# Substitutions in a minibinder against a Halieaceae carrier protein

The target is a carrier domain-containing protein from Halieaceae.

Target sequence: MDIQSDVIAILQSTLGIPAGSIAAHPDTRILGAIPEMDSMSVVGILASLEEQYGITVDDDEIDADVFATVGSLTAFVAAKLD

Starting binder sequence: LERYLLAFKIILEGLGPEEAVIALKKALKESDLSPEEKLELFKRAMEEHLPPYLPPEEFEKTYKEAEKEAKKIIEEAKKEEENN

A model of the two together, with the target as the first chain:
């Protein structure tokens, strides 16, 4: 299981973009770099992460920094799993 | 409703007010929120969160344009709810 790969897959699926569209690097920007990101996508990404990992994400745990890069979102998921 | 407000805040913080308003309009169109929830989402997003990010003149213009479109979207949602 690779959290970064799962995060990338969820992003691509939710945004409706092809596999390989998001570079597999922690520094790959998400918010501001991927034009398909919107309110519906943010809600969908969070729901998919909750389902994939069986976690609950509270509204006060999330801000724009979490969605800034592949790395920041991956770190957030990893922290929830610990 | 609260998850959509969170999403609006995230986009506003990360991308700025123009992108946030675009995302808000899309959420009003595409979400399965009730007409009442859509109205509350619009008001809270535009009145509670947006003002610090725009000059007063730009805010008034943006609010008025967004309000006109939001009213149309919510009215259409009310018709669909009543007919179904």
């Amino acid at each position: 299981m690779d959290i970064q790969s799962d995060v990338i897959a969820i992003l691509q699926s939710t945004l409706g973009i092809p596999a390989g569209s998001i570079a597999a690097h922690p520094d790959t920007r998400i918010l501001g770099a991927i034009p398909e990101m919107d309110s519906m996508s943010v809600v969908g990404i969070l729901a998919s992460l909750e389902e994939q990992y069986g976690i609950t994400v509270d509204d006060d745990e999330i801000d724009a920094d979490v969605f800034a890069t592949v790395g920041s979102l991956t770190a957030f998921v990893a922290a929830k799993l610990d | 409703l609260e998850r959509y407000l969170l999403a609006f805040k995230i986009i506003l913080e990360g991308l700025g007010p123009e992108e946030a308003v675009i995302a808000l309009k899309k959420a009003l169109k595409e979400s399965d929120l009730s007409p009442e929830e859509k109205l509350e989402l619009f008001k809270r997003a535009m009145e509670e969160h947006l003002p610090p990010y725009l000059p007063p003149e730009e805010f008034e213009k943006t609010y008025k344009e967004a309000e006109k479109e939001a009213k149309k979207i919510i009215e259409e949602a009310k018709k669909e709810e009543e007919n179904n």

All structures and binding effects described here are computed predictions, not experimental measurements.

## Helix 1 and its surroundings

What does E2R, a charge reversal in the binder's helix 1, do to the starting design?

Result: It is predicted to be neutral, so the start remains the reference, meaning the best design so far. Glu2 and Arg2 both only graze target Asp59, and the new positive charge gains no salt bridge.

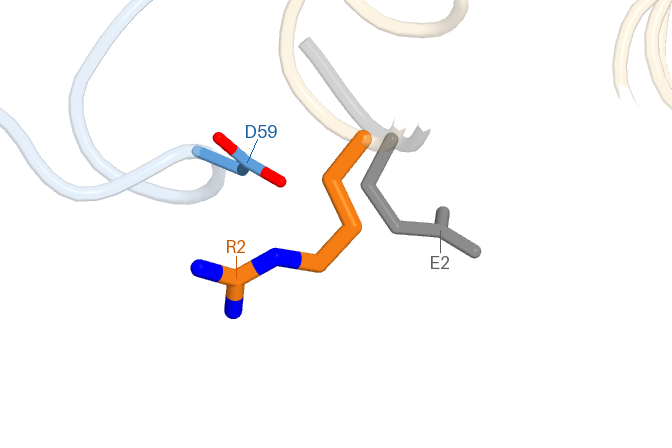
E2R is shown near target Asp59, with the old side chain gray, the new one orange and the target residue blue. Each close-up shows one of several predicted models, with close polar atoms joined by dashes; the text counts only contacts that most of the models share.

How does E19I, a hydrophobic substitution in helix 2, fare?

Result: It is computed to be harmless but no help, and is not kept. Neither side chain makes lasting contact with the target.

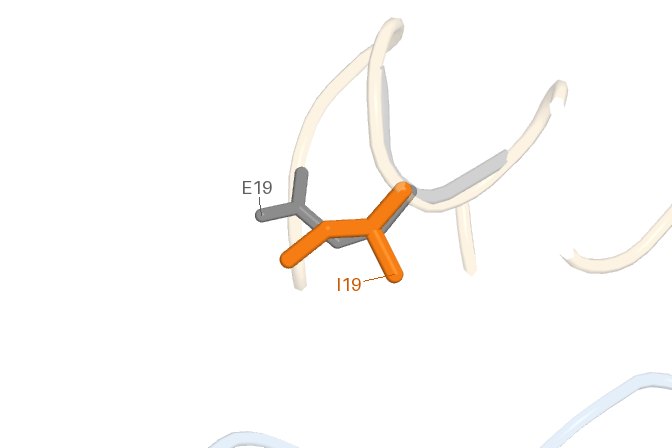
E19I is shown, with no target residue close enough to draw.

Does shortening an acidic side chain in helix 1 with E13D matter?

Result: The predicted effect is negligible, and the reference stands. Glu13 brushes target Asp63 and Ala64, while Asp13 rests against Ala64 without evident benefit.

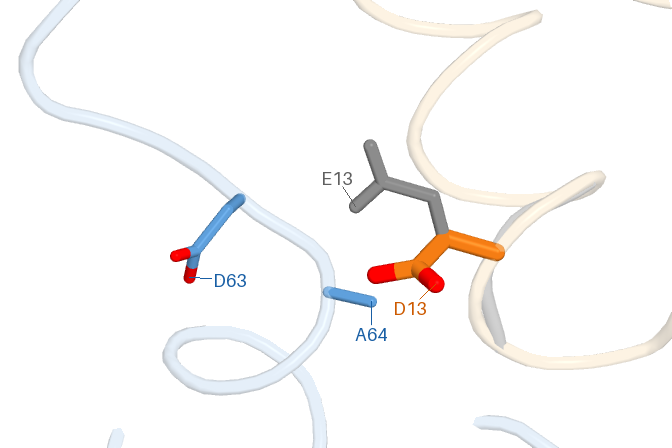
E13D is shown with target Asp63 and Ala64.

What happens when helix 1 receives R3F/I10T/I11V?

Result: The design is predicted to be strongly deleterious and is dropped. In the reference, Arg3 lies against target Val43 and Leu46, forms salt bridges with Glu50 and Asp59, and hydrogen-bonds to the Val57 backbone. Binder Ile10 nestles among target Ile62, Asp63, Ala64 and Phe67, and binder Ile11 meets target Asp38 and Ser39.

The altered binder cannot be placed reliably. Losing both a positive charge and hydrophobic bulk is a plausible cause, but no single substitution can be blamed.

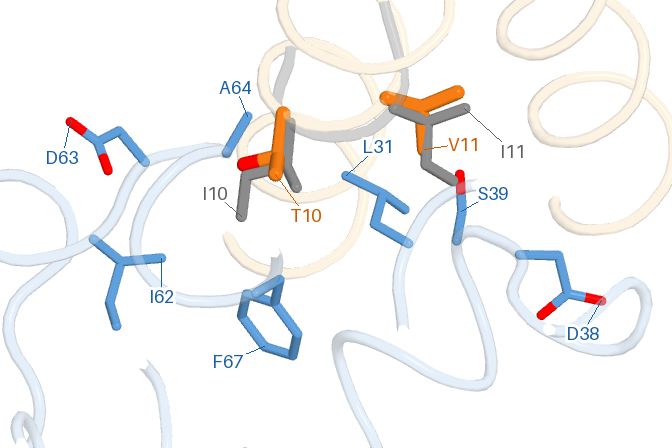
I10T/I11V is laid onto the reference pose, with target residues including Asp38, Ser39, Ile62 and Phe67.

## Around target Ser39 and Leu31

What follows from A23D, which adds a carboxylate to helix 2?

Result: It is predicted to be beneficial, and this design becomes the reference. Ala23 scarcely reaches target Ser39, whereas Asp23 sits against it and hydrogen-bonds to its side chain and backbone. These bonds probably outweigh repulsion from nearby target Asp38. Elsewhere, binder Ile10 gains contact with target Val42, while binder Leu15 and Lys26 lose their packing against target Gly32 and Asp38, respectively.

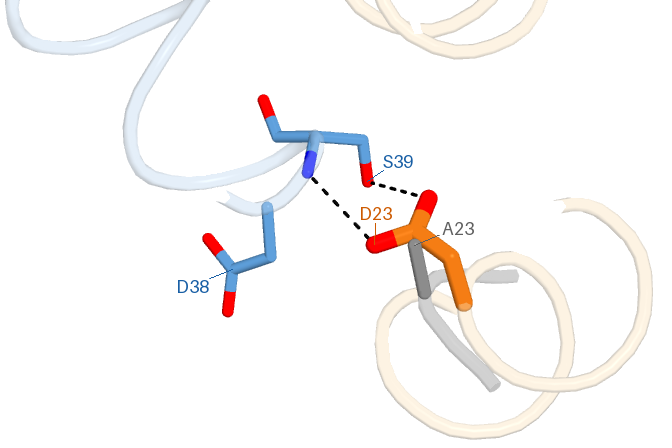
A23D is shown with target Asp38 and Ser39.

What does the extra methyl group of G14A do in helix 1?

Result: It is computed to be neutral and is not kept. Gly14 skims target Leu31 and Ala64. Ala14 settles against Leu31, but binder Leu15 loses its own contact there, which suggests an even trade.

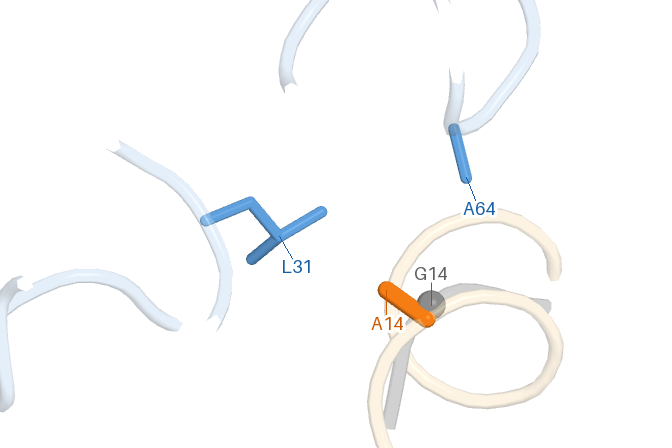
G14A is shown with target Leu31 and Ala64.

How does D23E, with the same charge on a longer side chain, compare?

Result: It underperforms in silico, so Asp23 stays. Glu23 still hydrogen-bonds with target Ser39, but reaches the serine side chain through its own backbone and leans on the like-charged target Asp38. Binder Ile10 also loses target Val42. The extra methylene seems to spoil the fit of the carboxylate.

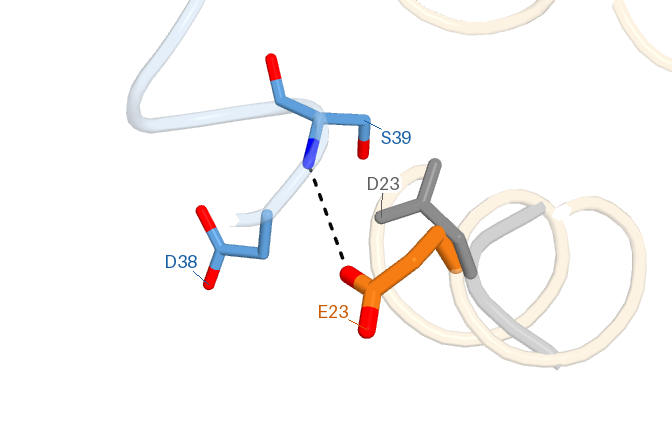
D23E is shown with target Asp38 and Ser39.

What is the effect of A7R in the middle of helix 1?

Result: The predicted effect is strongly negative, and Ala7 is retained. Its methyl group fits against target Ser39 and Val42, whereas the arginine design has no dependable binding pose. A long, charged side chain probably lacks room here.

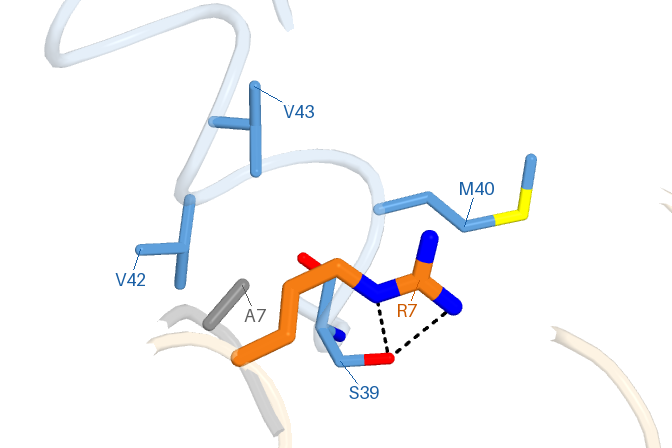
A7R is shown with target Ser39, Met40, Val42 and Val43.

## The binder's N-terminal end

Does L1P, just ahead of helix 1, make a difference?

Result: It is predicted to be helpful and joins Asp23 in the reference. Neither Leu1 nor Pro1 holds a contact with the target, so contacts do not explain the gain. Proline often suits the start of a helix, which may contribute.

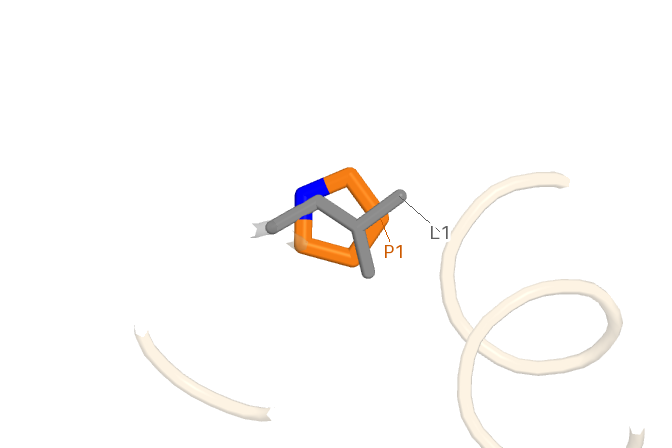
L1P is shown, with no target residue in drawing range.

What happens when R3H places an imidazole ring in helix 1?

Result: The substitution is computed to be unfavorable and is discarded. In this reference, Arg3 lies along target Val43 and Leu46, pairs with Glu50 and hydrogen-bonds to the Val57 backbone. His3 keeps only Val43, although binder Tyr4 gains contact with target Met40. Histidine is shorter and mostly uncharged, which likely costs it the polar interactions.

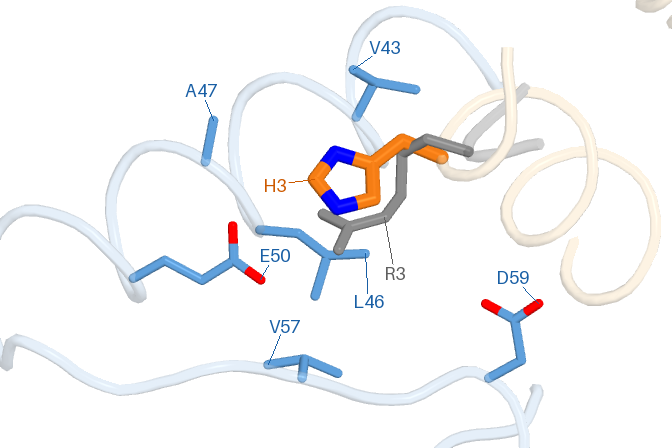
R3H is shown with target residues including Val43, Leu46, Glu50 and Val57.

## Around target Met40 and the binder's supporting helices

How does S31T, in a binder loop, perform?

Result: It is predicted to be neutral, leaving the reference unchanged. Ser31 only brushes target Met40, while Thr31 makes fuller contact and binder Tyr4 also meets that methionine. The added packing brings no clear advantage.

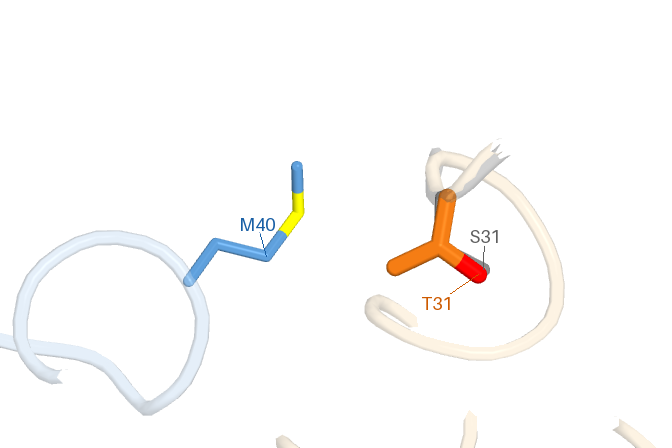
S31T is shown with target Met40.

Does K43R, an exchange of basic residues in helix 3, alter the outcome?

Result: The design matches the reference in silico and is not adopted. Neither residue engages the target steadily, and binder Tyr4 again picks up target Met40 without evident gain.

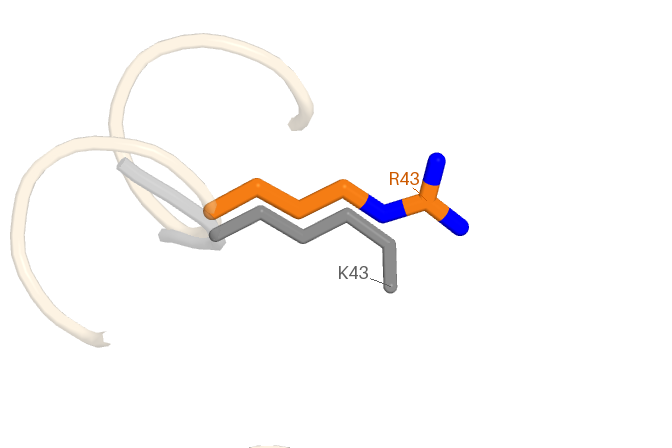
K43R is shown, with no target residue near enough to draw.

What comes of E2F/Y4F/D23I, which makes helices 1 and 2 more hydrophobic?

Result: It is predicted to be very harmful and is dropped. In the reference, Glu2 sits near the like-charged target Asp59, Tyr4 contacts target Val43, and Asp23 bonds to target Ser39. The new design has no trustworthy pose. Isoleucine cannot make the side-chain hydrogen bonds of aspartate, which may matter, but the phenylalanines could also contribute.

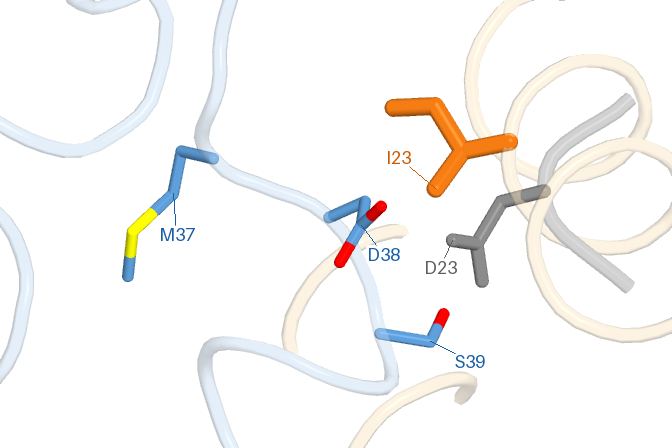
D23I is shown with target Met37, Asp38 and Ser39.

How does P51K/A66V/K72E, in helices 3 and 4, compare?

Result: It outperforms the reference in silico, and all three substitutions are carried forward. None of these positions has a lasting target contact before or after. An effect on the binder's own fold or charge is possible, but the contacts offer no explanation and the credit cannot be divided.

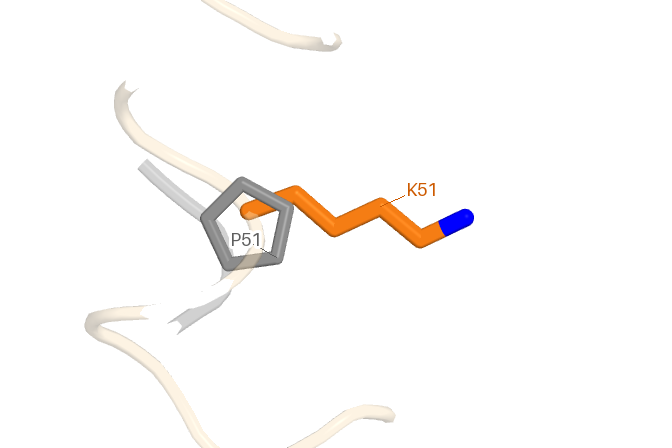
P51K is shown, with no target residue in drawing range.

What does K25I, which removes a charge from helix 2, do?

Result: It is computed to be highly unfavorable, so Lys25 stays. Neither side chain contacts the target steadily, yet the interface shifts. Binder Arg3 loses target Leu46, binder Tyr4 loses target Val43, and the salt bridge from binder Lys26 to target Asp38 breaks. Binder Ala27 now meets target Met40, and binder Glu13 approaches the like-charged target Asp63. Isoleucine may change how the helices sit together.

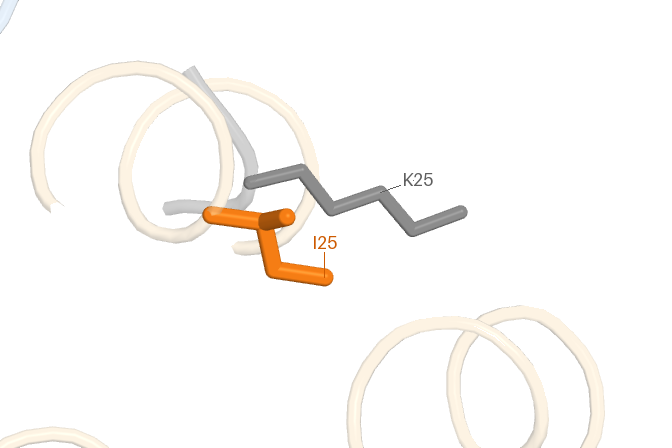
K25I is shown, with no target residue close enough to draw.

What is the effect of E30N/S31T/P55D, spread over helix 2 and the binder's loops?

Result: The predicted effect is neutral, and the reference stands. Asn30 rests on target Met40 as Glu30 does, and binder Thr31 and Lys26 add contact there. Position 55 has no steady target partner either way. The Met40 contact apparently needs no charge at position 30.

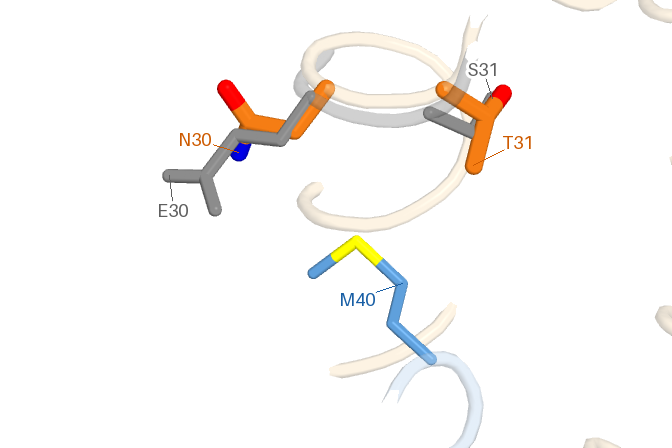
E30N/S31T is shown with target Met40.

## The center and rim of the interface

How does G14A behave in the current reference?

Result: Once more it is predicted to be neutral and is not kept. Ala14 firms up the glycine's slight contact with target Leu31, while binder Leu15 lets go of it. Binder Arg3 also regains a salt bridge to target Asp59, without a net gain.

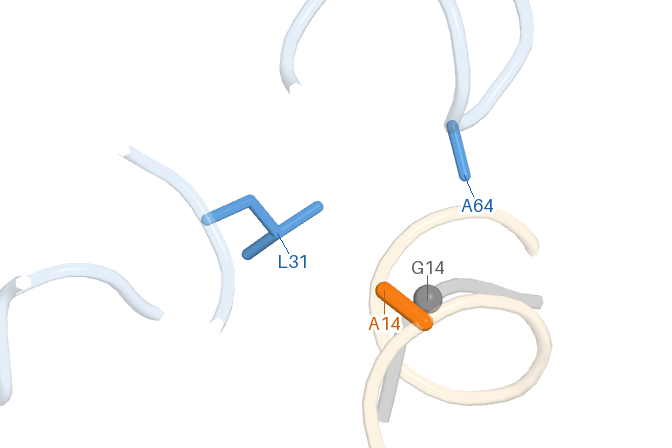
G14A is shown with target Leu31 and Ala64.

What happens with R3L/A7L/D23S, across helices 1 and 2?

Result: The design underperforms severely in silico and is discarded. Its placement on the target is uncertain, so its contacts are unknown. Leu3 cannot reproduce the arginine's bonds to target Glu50 and Val57, Leu7 may crowd target Ser39 and Val42, and Ser23 lacks the carboxylate that faces target Ser39. Any of these could contribute.

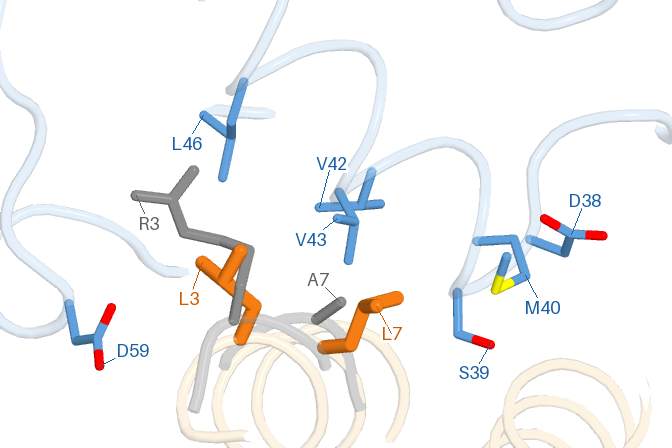
R3L/A7L is shown with target residues including Ser39, Val42, Val43 and Leu46.

What does S31T do on its own in this reference?

Result: It is computed to be harmless but no improvement, so Ser31 stays. Threonine again turns a glancing contact with target Met40 into a fuller one. Binder Lys26 also reaches Met40, while binder Arg3 loses target Leu46.

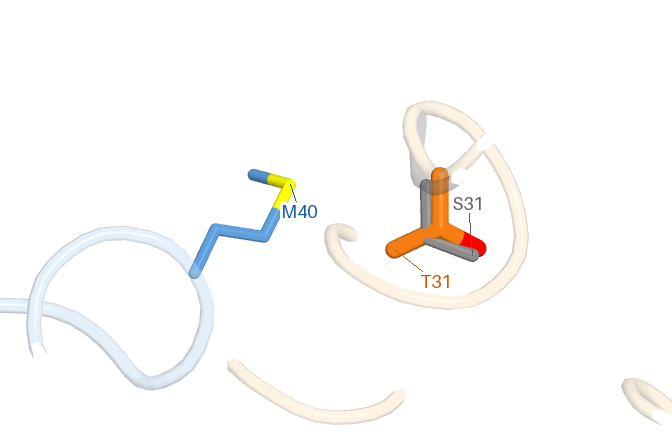
S31T is shown beside target Met40.

## The interface as a whole

The best design carries L1P/A23D/P51K/A66V/K72E. It far outperforms the start in silico, and its interface is modelled with confidence.

Final binder sequence: PERYLLAFKIILEGLGPEEAVIDLKKALKESDLSPEEKLELFKRAMEEHLKPYLPPEEFEKTYKEVEKEAKEIIEEAKKEEENN

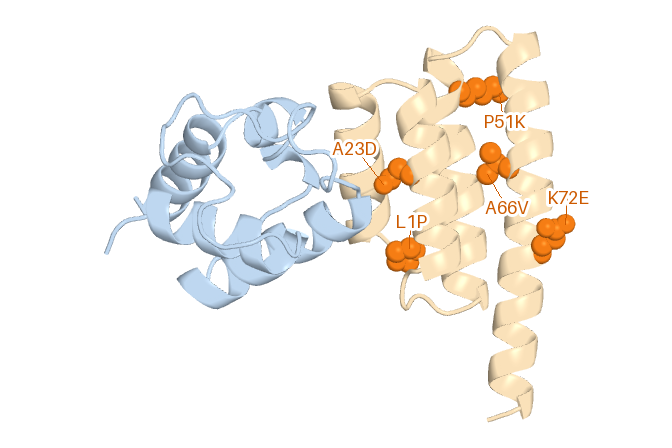
The final complex is shown with the target pale blue, the binder pale orange and the side chains that differ from the start as orange spheres.

The predictions favor a binder that lays helix 1 across the target's hydrophobic residues and secures it with polar bonds. Position 3 is best served by arginine, which runs along target Val43 and Leu46 to reach Glu50 and the Val57 backbone. Position 7 appears to need a small side chain against target Ser39 and Val42. Binder Ile10 supplies hydrophobic bulk against target Val42, Ala64 and Phe67, supported by binder Tyr4, Leu6 and Ile11, although none of these four is tested alone.

On helix 2, the predictions favor aspartate at position 23 for hydrogen bonding to target Ser39, with binder Lys26 pairing with target Asp38. Away from the interface, they favor Pro1, Lys25 and the Lys51/Val66/Glu72 combination. Extra packing against target Met40 or a change of partner for target Leu31 brings no predicted gain.

The models argue against histidine at position 3, a bulky residue at position 7, a longer acid at position 23 and isoleucine at position 25. They also disfavor the tested combinations that replace Arg3 or Asp23 together with other interface residues.